# Mutational analysis of a minibinder against a Chloroflexota protein

The target is a twin-arginine translocation signal domain-containing protein from Chloroflexota.

Target sequence: MSHLSRRNFLKGSAVIAAAAAAGFHGLFGLRRSLAQMQDDDLQTVLDLAATAETLAATHYYMALTVGVIKFSDFEQKYLRAALESEQVHLDYLMANGGKALTNEFYFPNGVFENKATLATITEVAENAFIGAYLAATRIFAAASQPLLAMVAAQVAGVEAQHLAFMRSVGNQEPPNNVALLEPLFYNVSDAVPTLTPFLEGKAEGFDDIATAYPGREKIMEVVGKSALKPVLPATDPDAFKGAM

Starting binder sequence: MRYDIELERFLADPEGAMRHYSKEKQRLKLYIMIASLKSRIAEGDSPELRQQLAVVRSYLRRVEA

Predicted structure:
């Protein structure tokens, strides 16, 4: 680019930079008030994530233990690993001060008795968890917590595995149909309306009797022998030991 | 106001958002969407939210017909 183009570029670049800072879709996004949104505080992020993980652990526990849906050996192994992973995520969040808002959950009617319903509900929930963890990644980065942001990304990657698996269980092809995880939410709290029917037991099409989070002991009985690789969260002092 | 791009896509083009799903999957997603809108209304009622809820309920009736 010549220096004359650079000068004309600079005058046009005030317009292009404003459009690029907001994006060309950003005139639309500015109307949707992204600049006016306040980020969730970190405690809210941790509490909502802990609530989602407690729900996820309860969900996978019930899928495995109700005993009506027939899973192949491969599917059972995957579901036990998914259940253990959600418990590991919950343990991490609680160790960092997260407190679930409830330990009692309400599920769509018959979800643990119909494989197609289970696959659909799990896909919806996993997309919400992914969107929430992507929002958490942005929030932690903006709060100068880059290692917490990395942990949120570690977790989002695991939820993407669960999503693709459940899409496969639901006969969706390809099960791995995204090149980029979908950032459904800007703040973690934006996921609350989607989670609310699982938390409150008042939604049409949901059971009105709560299912309690079963507790770590019952979960580990169902998991059995762990098949998980013992990966450290990015905040662990030993996570990057070789990089020093 | 809570941000949810999936809800926004549905409201912009309900048939485009849903027509590629089986009717069972459409029903389940619409039930969750109705519950989501009711939660938003409980946080701060508005004519716009009530209209959105009516759109989703109308679509669900067509799916269940």
């Amino acid at each position: 680019m010549s220096h004359l183009s650079r000068r004309n570029f600079l005058k046009g670049s005030a317009v292009i930079a404003a459009a690029a800072a907001a994006g060309f879709h950003g005139l639309f996004g500015l109307r949707r008030s992204l600049a006016q949104m306040q980020d969730d505080d970190l405690q809210t992020v941790l509490d909502l994530a802990a609530t989602a993980e407690t729900l996820a652990a309860t969900h996978y526990y019930m899928a495995l233990t109700v005993g009506v849906i027939k899973f192949s050996d491969f599917e059972q192994k995957y579901l036990r690993a998914a259940l253990e992973s959600e418990q590991v995520h919950l343990d991490y969040l609680m160790a960092n001060g997260g407190k679930a808002l409830t330990n009692e959950f309400y599920f769509p009617n018959g979800v643990f008795e119909n494989k197609a319903t289970l696959a659909t509900i799990t896909e919806v929930a996993e997309n919400a968890f992914i969107g929430a963890y992507l929002a958490a990644t942005r929030i932690f980065a903006a709060a100068s917590q880059p290692l917490l942001a990395m942990v949120a990304a570690q977790v989002a990657g695991v939820e993407a595995q669960h999503l693709a698996f459940m899409r496969s269980v639901g006969n969706q092809e390809p099960p791995n149909n995204v090149a980029l995880l979908e950032p459904l939410f800007y703040n973690v709290s934006d996921a609350v309306p989607t989670l609310t029917p699982f938390l409150e037991g008042k939604a049409e099409g949901f059971d009105d009797i709560a299912t309690a989070y079963p507790g770590r002991e019952k979960i580990m009985e169902v998991v059995g022998k762990s098949a998980l690789k013992p990966v450290l969260p990015a905040t662990d002092p030993d996570a990057f030991k070789g990089a020093m | 106001m809570r941000y949810d791009i999936e809800l926004e896509r549905f409201l912009a083009d309900p048939e485009g958002a849903m027509r590629h799903y089986s009717k069972e999957k459409q029903r389940l997603k619409l039930y969750i969407m109705i519950a989501s809108l009711k939660s938003r209304i409980a946080e701060g009622d508005s004519p716009e939210l009530r209209q959105q809820l009516a759109v989703v309920r109308s679509y669900l009736r067509r799916v269940e017909a």

All structures and binding changes described here are computed predictions, with none measured in the laboratory.

## 1. E8D + K25L

Should E8D + K25L be adopted, the target is predicted to be held more weakly. In the baseline, initially the starting design, binder E8 forms a salt bridge with target R32. Binder K25 pairs with target E123 and rests on T120, despite the like charge of nearby R167. Aspartate shortens one charged side chain and leucine neutralizes the other, so either bridge may suffer, although the variant has no reliable pose to show this.

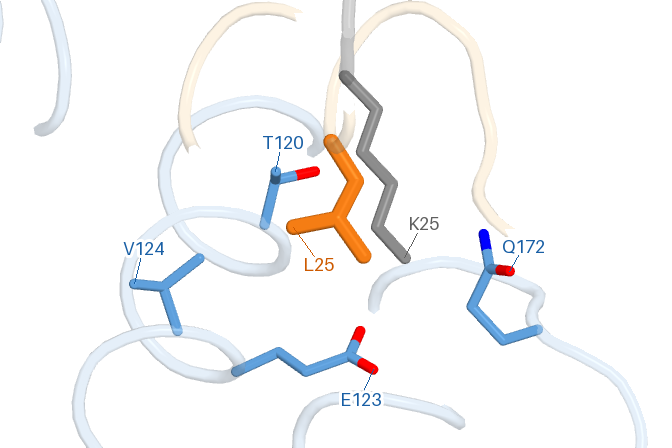
K25L beside target T120, E123, V124 and Q172, with the old side chain gray, the new one orange and target residues blue. Each close-up shows one of several predicted models, with close polar atoms joined by dashes; the text follows the consensus of the predictions, so the two can differ.

## 2. L28F + Y31R

The L28F + Y31R variant is expected to lose much of its affinity. On the binder's third helix, L28 fits against target T117, T120 and I121, while Y31 lies against target E204. Phenylalanine may crowd the leucine's site, and arginine gives up a flat ring for a possible charge pair. Neither effect can be checked, since the variant's placement is uncertain.

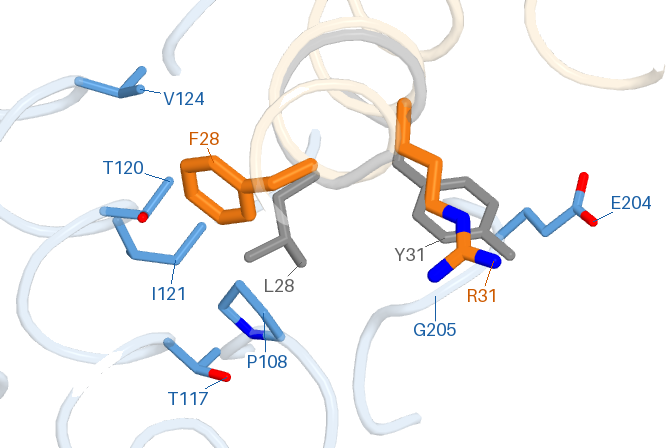
L28F + Y31R laid onto the baseline pose, near target T117, T120, I121 and E204.

## 3. Y3R + A35K

In the prediction, Y3R + A35K performs worse than the baseline. Y3, in the binder's N-terminal loop, covers target L184 and F185 and makes a backbone hydrogen bond to D190. Binder A35 sits against target P197. No dependable pose emerges, but long, charged side chains plausibly suit these nonpolar surfaces poorly.

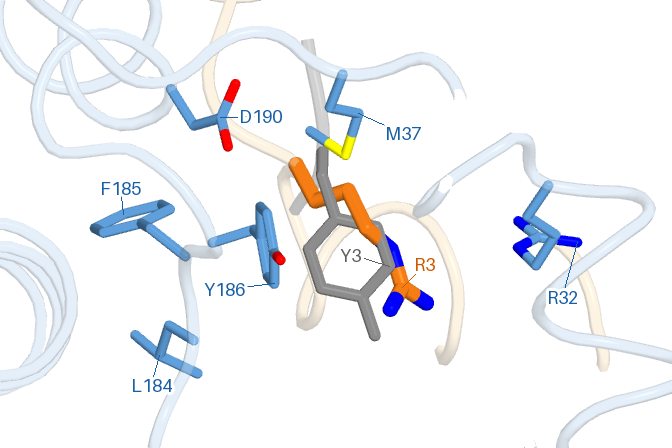
Y3R laid onto the baseline pose, near target L184, F185, Y186 and D190.

## 4. E8Q + S36M

Against the target, E8Q + S36M is computed to fall short of the baseline. Glutamine keeps the length of binder E8 but lacks the charge that pairs with target R32. Binder S36 lies against target P193, where methionine may be too large. The binding arrangement is unresolved, leaving both explanations open.

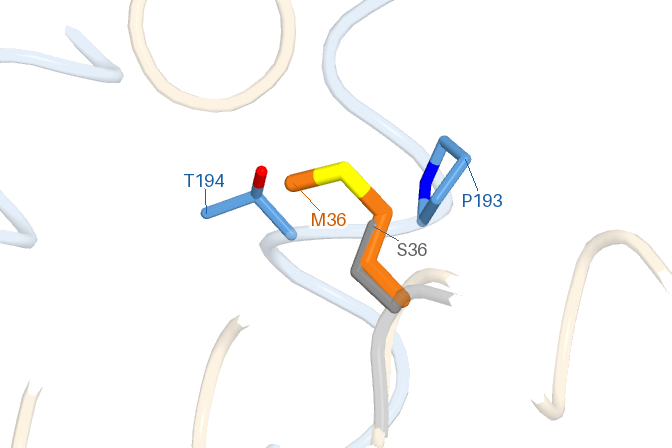
S36M laid onto the baseline pose, beside target P193 and T194.

## 5. Y3K + R40V

With Y3K + R40V, the predicted hold on the target weakens. Lysine removes the binder's ring from target L184 and F185, while valine shortens binder R40, which reaches target P193. The model cannot place the variant with confidence, but this second loss involving Y3 suggests that its aromatic packing matters.

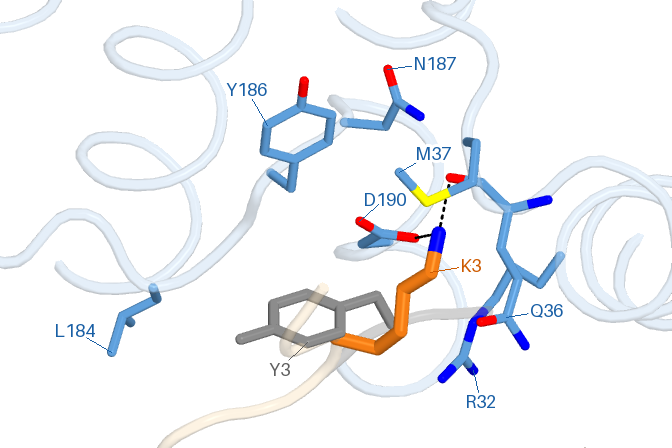
Y3K among target R32, M37, L184, Y186 and D190.

## 6. E8Q + R40G

The E8Q + R40G variant is predicted to lose affinity. The binder again gives up the charge facing target R32. Glycine also removes the side chain lying on target P193 and tends to destabilize helices. Without a trustworthy pose, these possible costs cannot be separated.

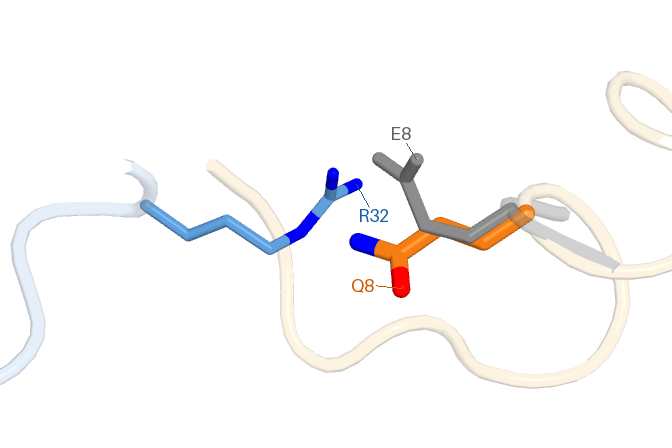
E8Q laid onto the baseline pose, beside target R32.

## 7. E8Q + Y31K

As modelled, E8Q + Y31K performs far worse than the baseline and adopts no well-defined pose. The other E8Q variants lose less, which points tentatively to the replacement of binder Y31. Although this tyrosine lies against acidic target E204, neither variant with a positive charge here succeeds, so its packing may count for more than charge pairing.

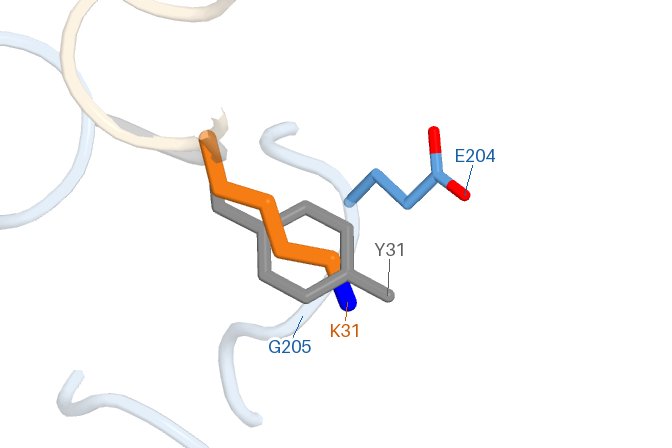
Y31K laid onto the baseline pose, beside target E204 and G205.

## 8. E8N + R57D

Against the target, E8N + R57D is expected to do worse than the baseline. Asparagine cannot preserve the salt bridge from binder E8 to target R32. On the binder's fourth helix, R57 pairs with target E204, which aspartate would tend to repel. The new contacts are uncertain, but losing two charge pairs is a plausible cause.

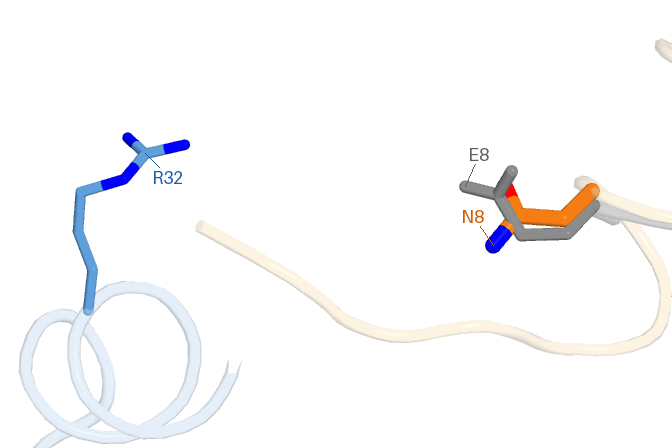
E8N beside target R32.

## 9. Y3K + K25S

Should Y3K + K25S be adopted, weaker binding is predicted. The binder loses its ring on target L184 and F185, and serine offers neither the charge of K25 for target E123 nor its long contact with T120. These remain inferences because the pose is unreliable. The starting design is still the baseline.

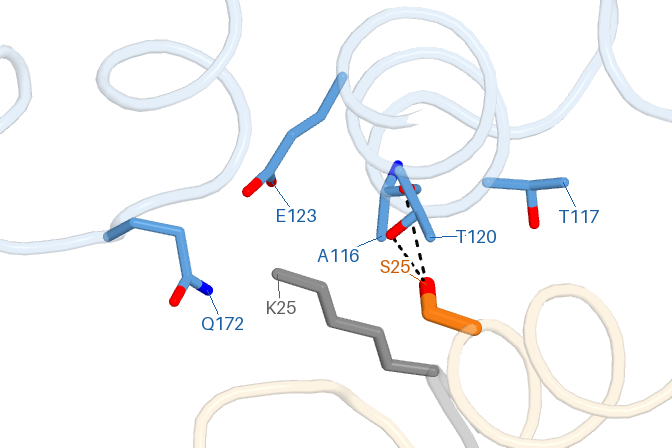
K25S near target T117, T120, E123 and Q172.

## 10. D4N + I5R

The D4N + I5R variant is predicted to gain affinity. Binder N4 keeps the aspartate's contact with target F185 and adds a hydrogen bond to T194, consistent with an amide's ability to donate one. At the start of the binder's first helix, R5 retains the isoleucine's packing and backbone hydrogen bond with target L184, and also reaches E182. Both mutations make the binder more positive near an acidic stretch of the target, which may help. Their shares are unknown, and both enter the baseline.

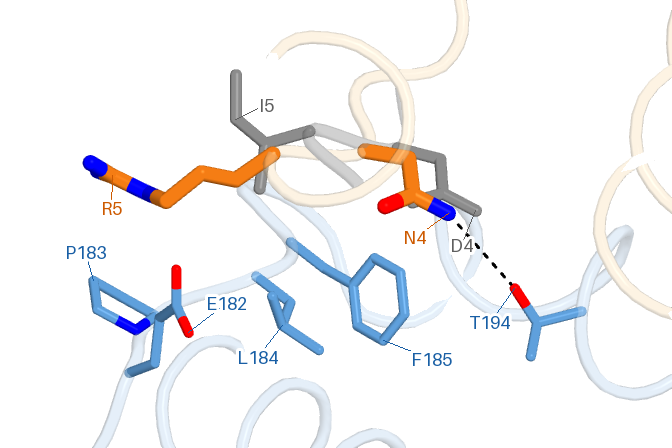
D4N + I5R with target E182, L184, F185 and T194.

## 11. E6L + K38I

In the prediction, E6L + K38I performs far worse than the new baseline, with no credible pose. Binder E6 only grazes target L184, and binder K38 has no consistent partner, so the contacts do not explain the loss. Making two charged positions hydrophobic might affect the binder's own structure.

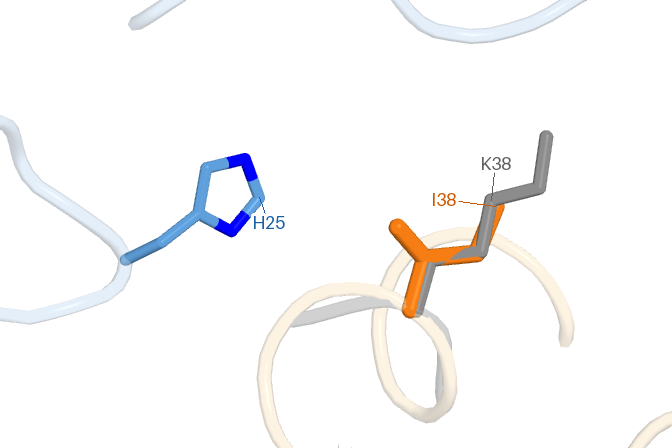
K38I laid onto the baseline pose, near target H25.

## 12. Y31F + S36E

Against the target, Y31F + S36E is computed to fall far below the baseline. Phenylalanine keeps the binder's ring beside target E204 but drops the hydroxyl. Glutamate puts bulk and charge where the small binder S36 meets target P193. With the pose undetermined, either could be responsible, though all three variants replacing Y31 suffer large losses.

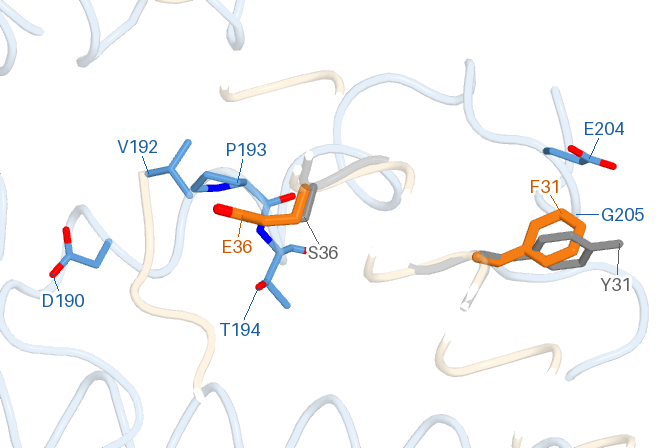
Y31F + S36E laid onto the baseline pose, near target D190, P193, E204 and G205.

## 13. R9E + E43R

With R9E + E43R, the target is expected to be held much more weakly. Binder R9 forms a salt bridge with target E182, whereas binder E43 makes no lasting contact. Turning that attraction into repulsion is the simpler explanation, but no reliable pose supports it and E43R may contribute.

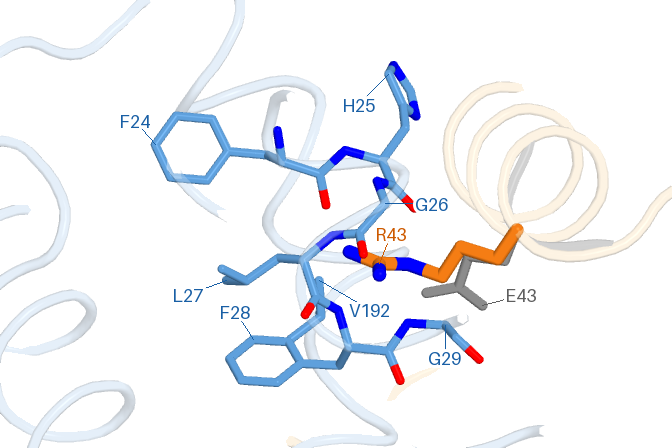
E43R laid onto the baseline pose, near target F24, H25, L27 and V192.

## 14. K29Y + E64R

The K29Y + E64R variant is predicted to gain affinity. Binder K29 scarcely meets target V124, whereas tyrosine lays a broad ring against this nonpolar residue. Binder E64 has no regular partner, but arginine at this end of the fourth helix forms a salt bridge with target E204. The pose also shifts, and binder R2 regains packing on target D190, so the benefit cannot be assigned to one contact. Both mutations are carried forward.

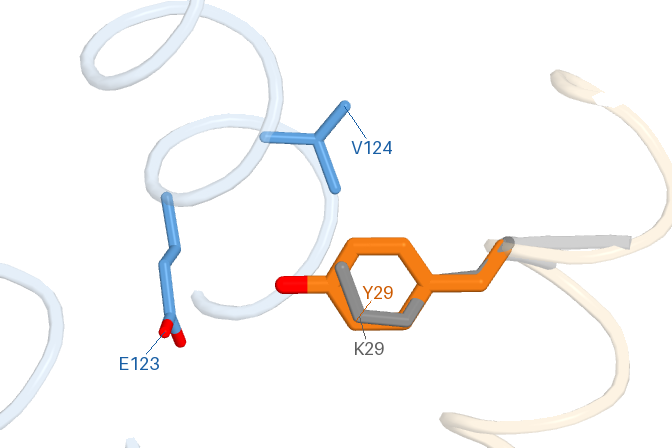
K29Y beside target E123 and V124.

## 15. R2N + R5F

As modelled, R2N + R5F performs far worse than the baseline. Binder R2 hydrogen-bonds to target S189, including its backbone, and lies across D190 and P193. Binder R5 contacts target E182 and L184. The variant cannot be positioned reliably, but asparagine probably lacks the necessary reach, and both mutations remove positive charge near acidic residues.

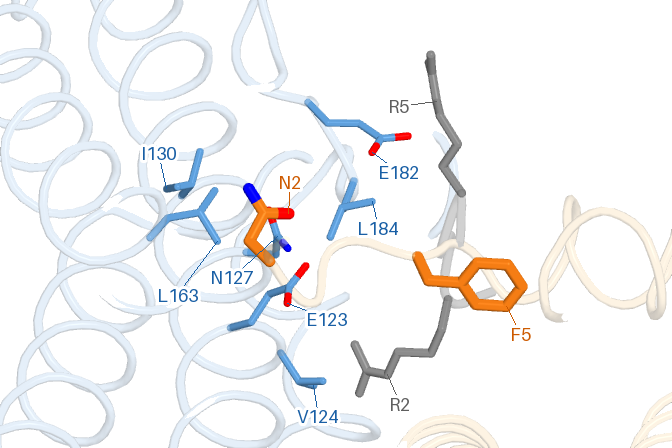
R2N + R5F laid onto the baseline pose, with target E123, V124, E182 and L184 among the residues drawn.

## 16. M1F + R2Q

Against the target, M1F + R2Q is predicted to do worse than the baseline. Binder Q2 still rests on target D190 and P193 but loses the hydrogen bonds to S189, suggesting that arginine supplies more than packing. Binder F1 loses the methionine's faint contact with target Q36. Elsewhere, binder S39 no longer packs against target P193, and binder E6 approaches the like-charged target E182.

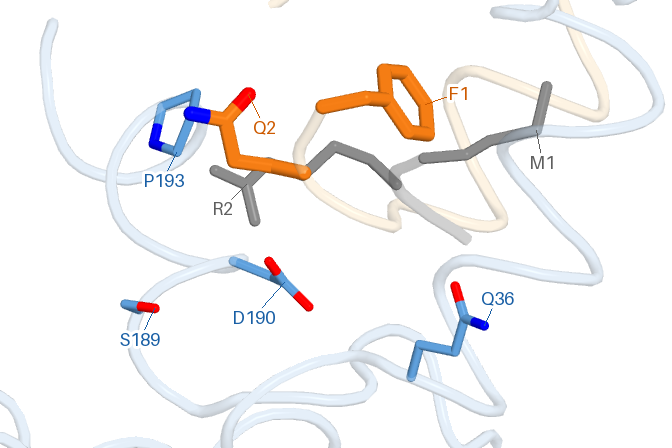
M1F + R2Q with target Q36, S189, D190 and P193.

## 17. R40M + G44E

Should R40M + G44E be adopted, the target is predicted to be held more tightly. Binder M40 contacts target P193 as arginine does, while binder position 44, in a loop, has no stable target contact before or after. The pose shifts, and the contacts alone do not explain the gain. Methionine's long, uncharged chain may suit the proline ring, whereas the shorter valine and glycine occur only in losing pairs. Both mutations join the baseline.

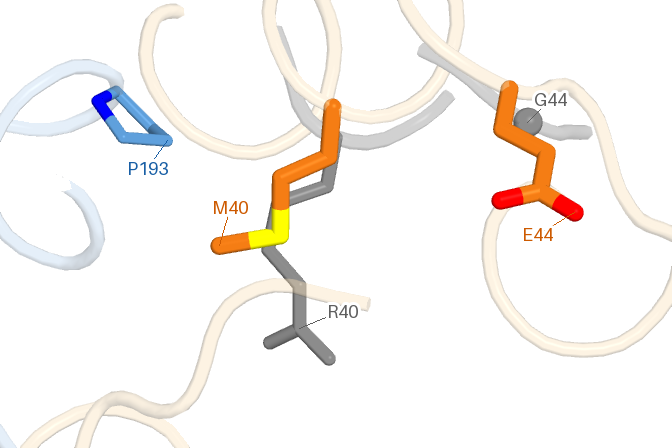
R40M + G44E, with target P193.

## 18. E6D + E24D

The E6D + E24D variant is expected to keep about the affinity of the baseline. Binder D6 packs more fully on target L184 than glutamate does, but comes near the negative charge of E182, so the effects may cancel. Binder D24 loses only a marginal contact with target T117. Neither mutation is retained.

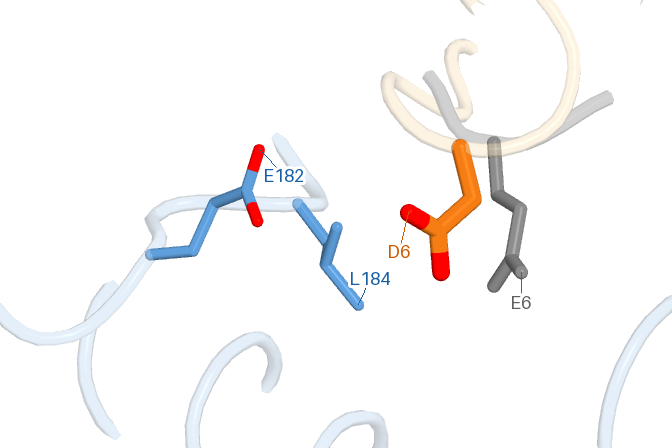
E6D beside target E182 and L184.

## The resulting design

The best design is variant 17, which carries D4N + I5R + K29Y + R40M + G44E + E64R. It is predicted to bind far better than the starting design, and its interface is modelled with confidence.

Final binder sequence: MRYNRELERFLADPEGAMRHYSKEKQRLYLYIMIASLKSMIAEEDSPELRQQLAVVRSYLRRVRA

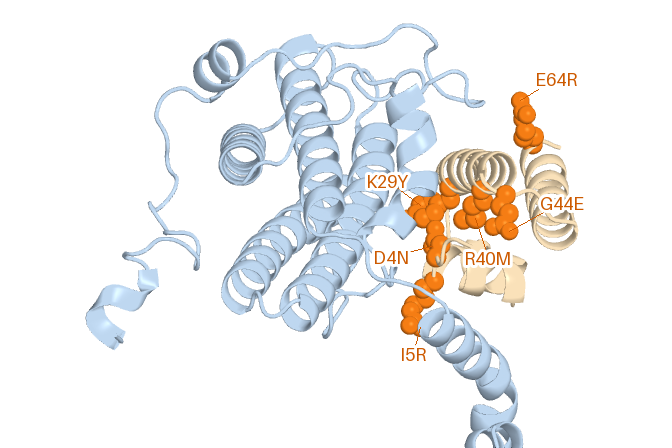
The final complex, with the target pale blue, the binder pale orange and side chains that differ from the start as orange spheres.

## What the target asks of a binder

Because every variant pairs two mutations, preferences at single positions remain inferences. At the binder's N-terminus, the predictions favor a long hydrogen-bond donor, R2, for target S189 and an aromatic Y3 over target L184 and F185. N4 supplies an amide for target T194, R5 holds target L184 through packing and a backbone hydrogen bond, and R9 provides a positive charge for target E182.

Along the third helix, they favor mostly uncharged packing. Binder L28, Y29 and I32 cover the target patch formed by T117, T120, I121, V124 and F206, while binder Y31 lies on target E204 and G205. The small binder residues A35, S36 and S39 meet target P193, T196 and P197, with the longer M40 also on P193. Binder K25 and R64 add salt bridges to target E123 and E204. The initial bridges from binder E8 and R57 are absent from the final interface, although every variant replacing either is predicted to bind more weakly.

The predictions argue against replacing binder R2, Y3, K25 or Y31, enlarging L28, A35 or S36, and turning the arginines that pair with target E182 and E204 into acids. Even positions with little contact warrant care, as the large predicted loss with E6L + K38I shows.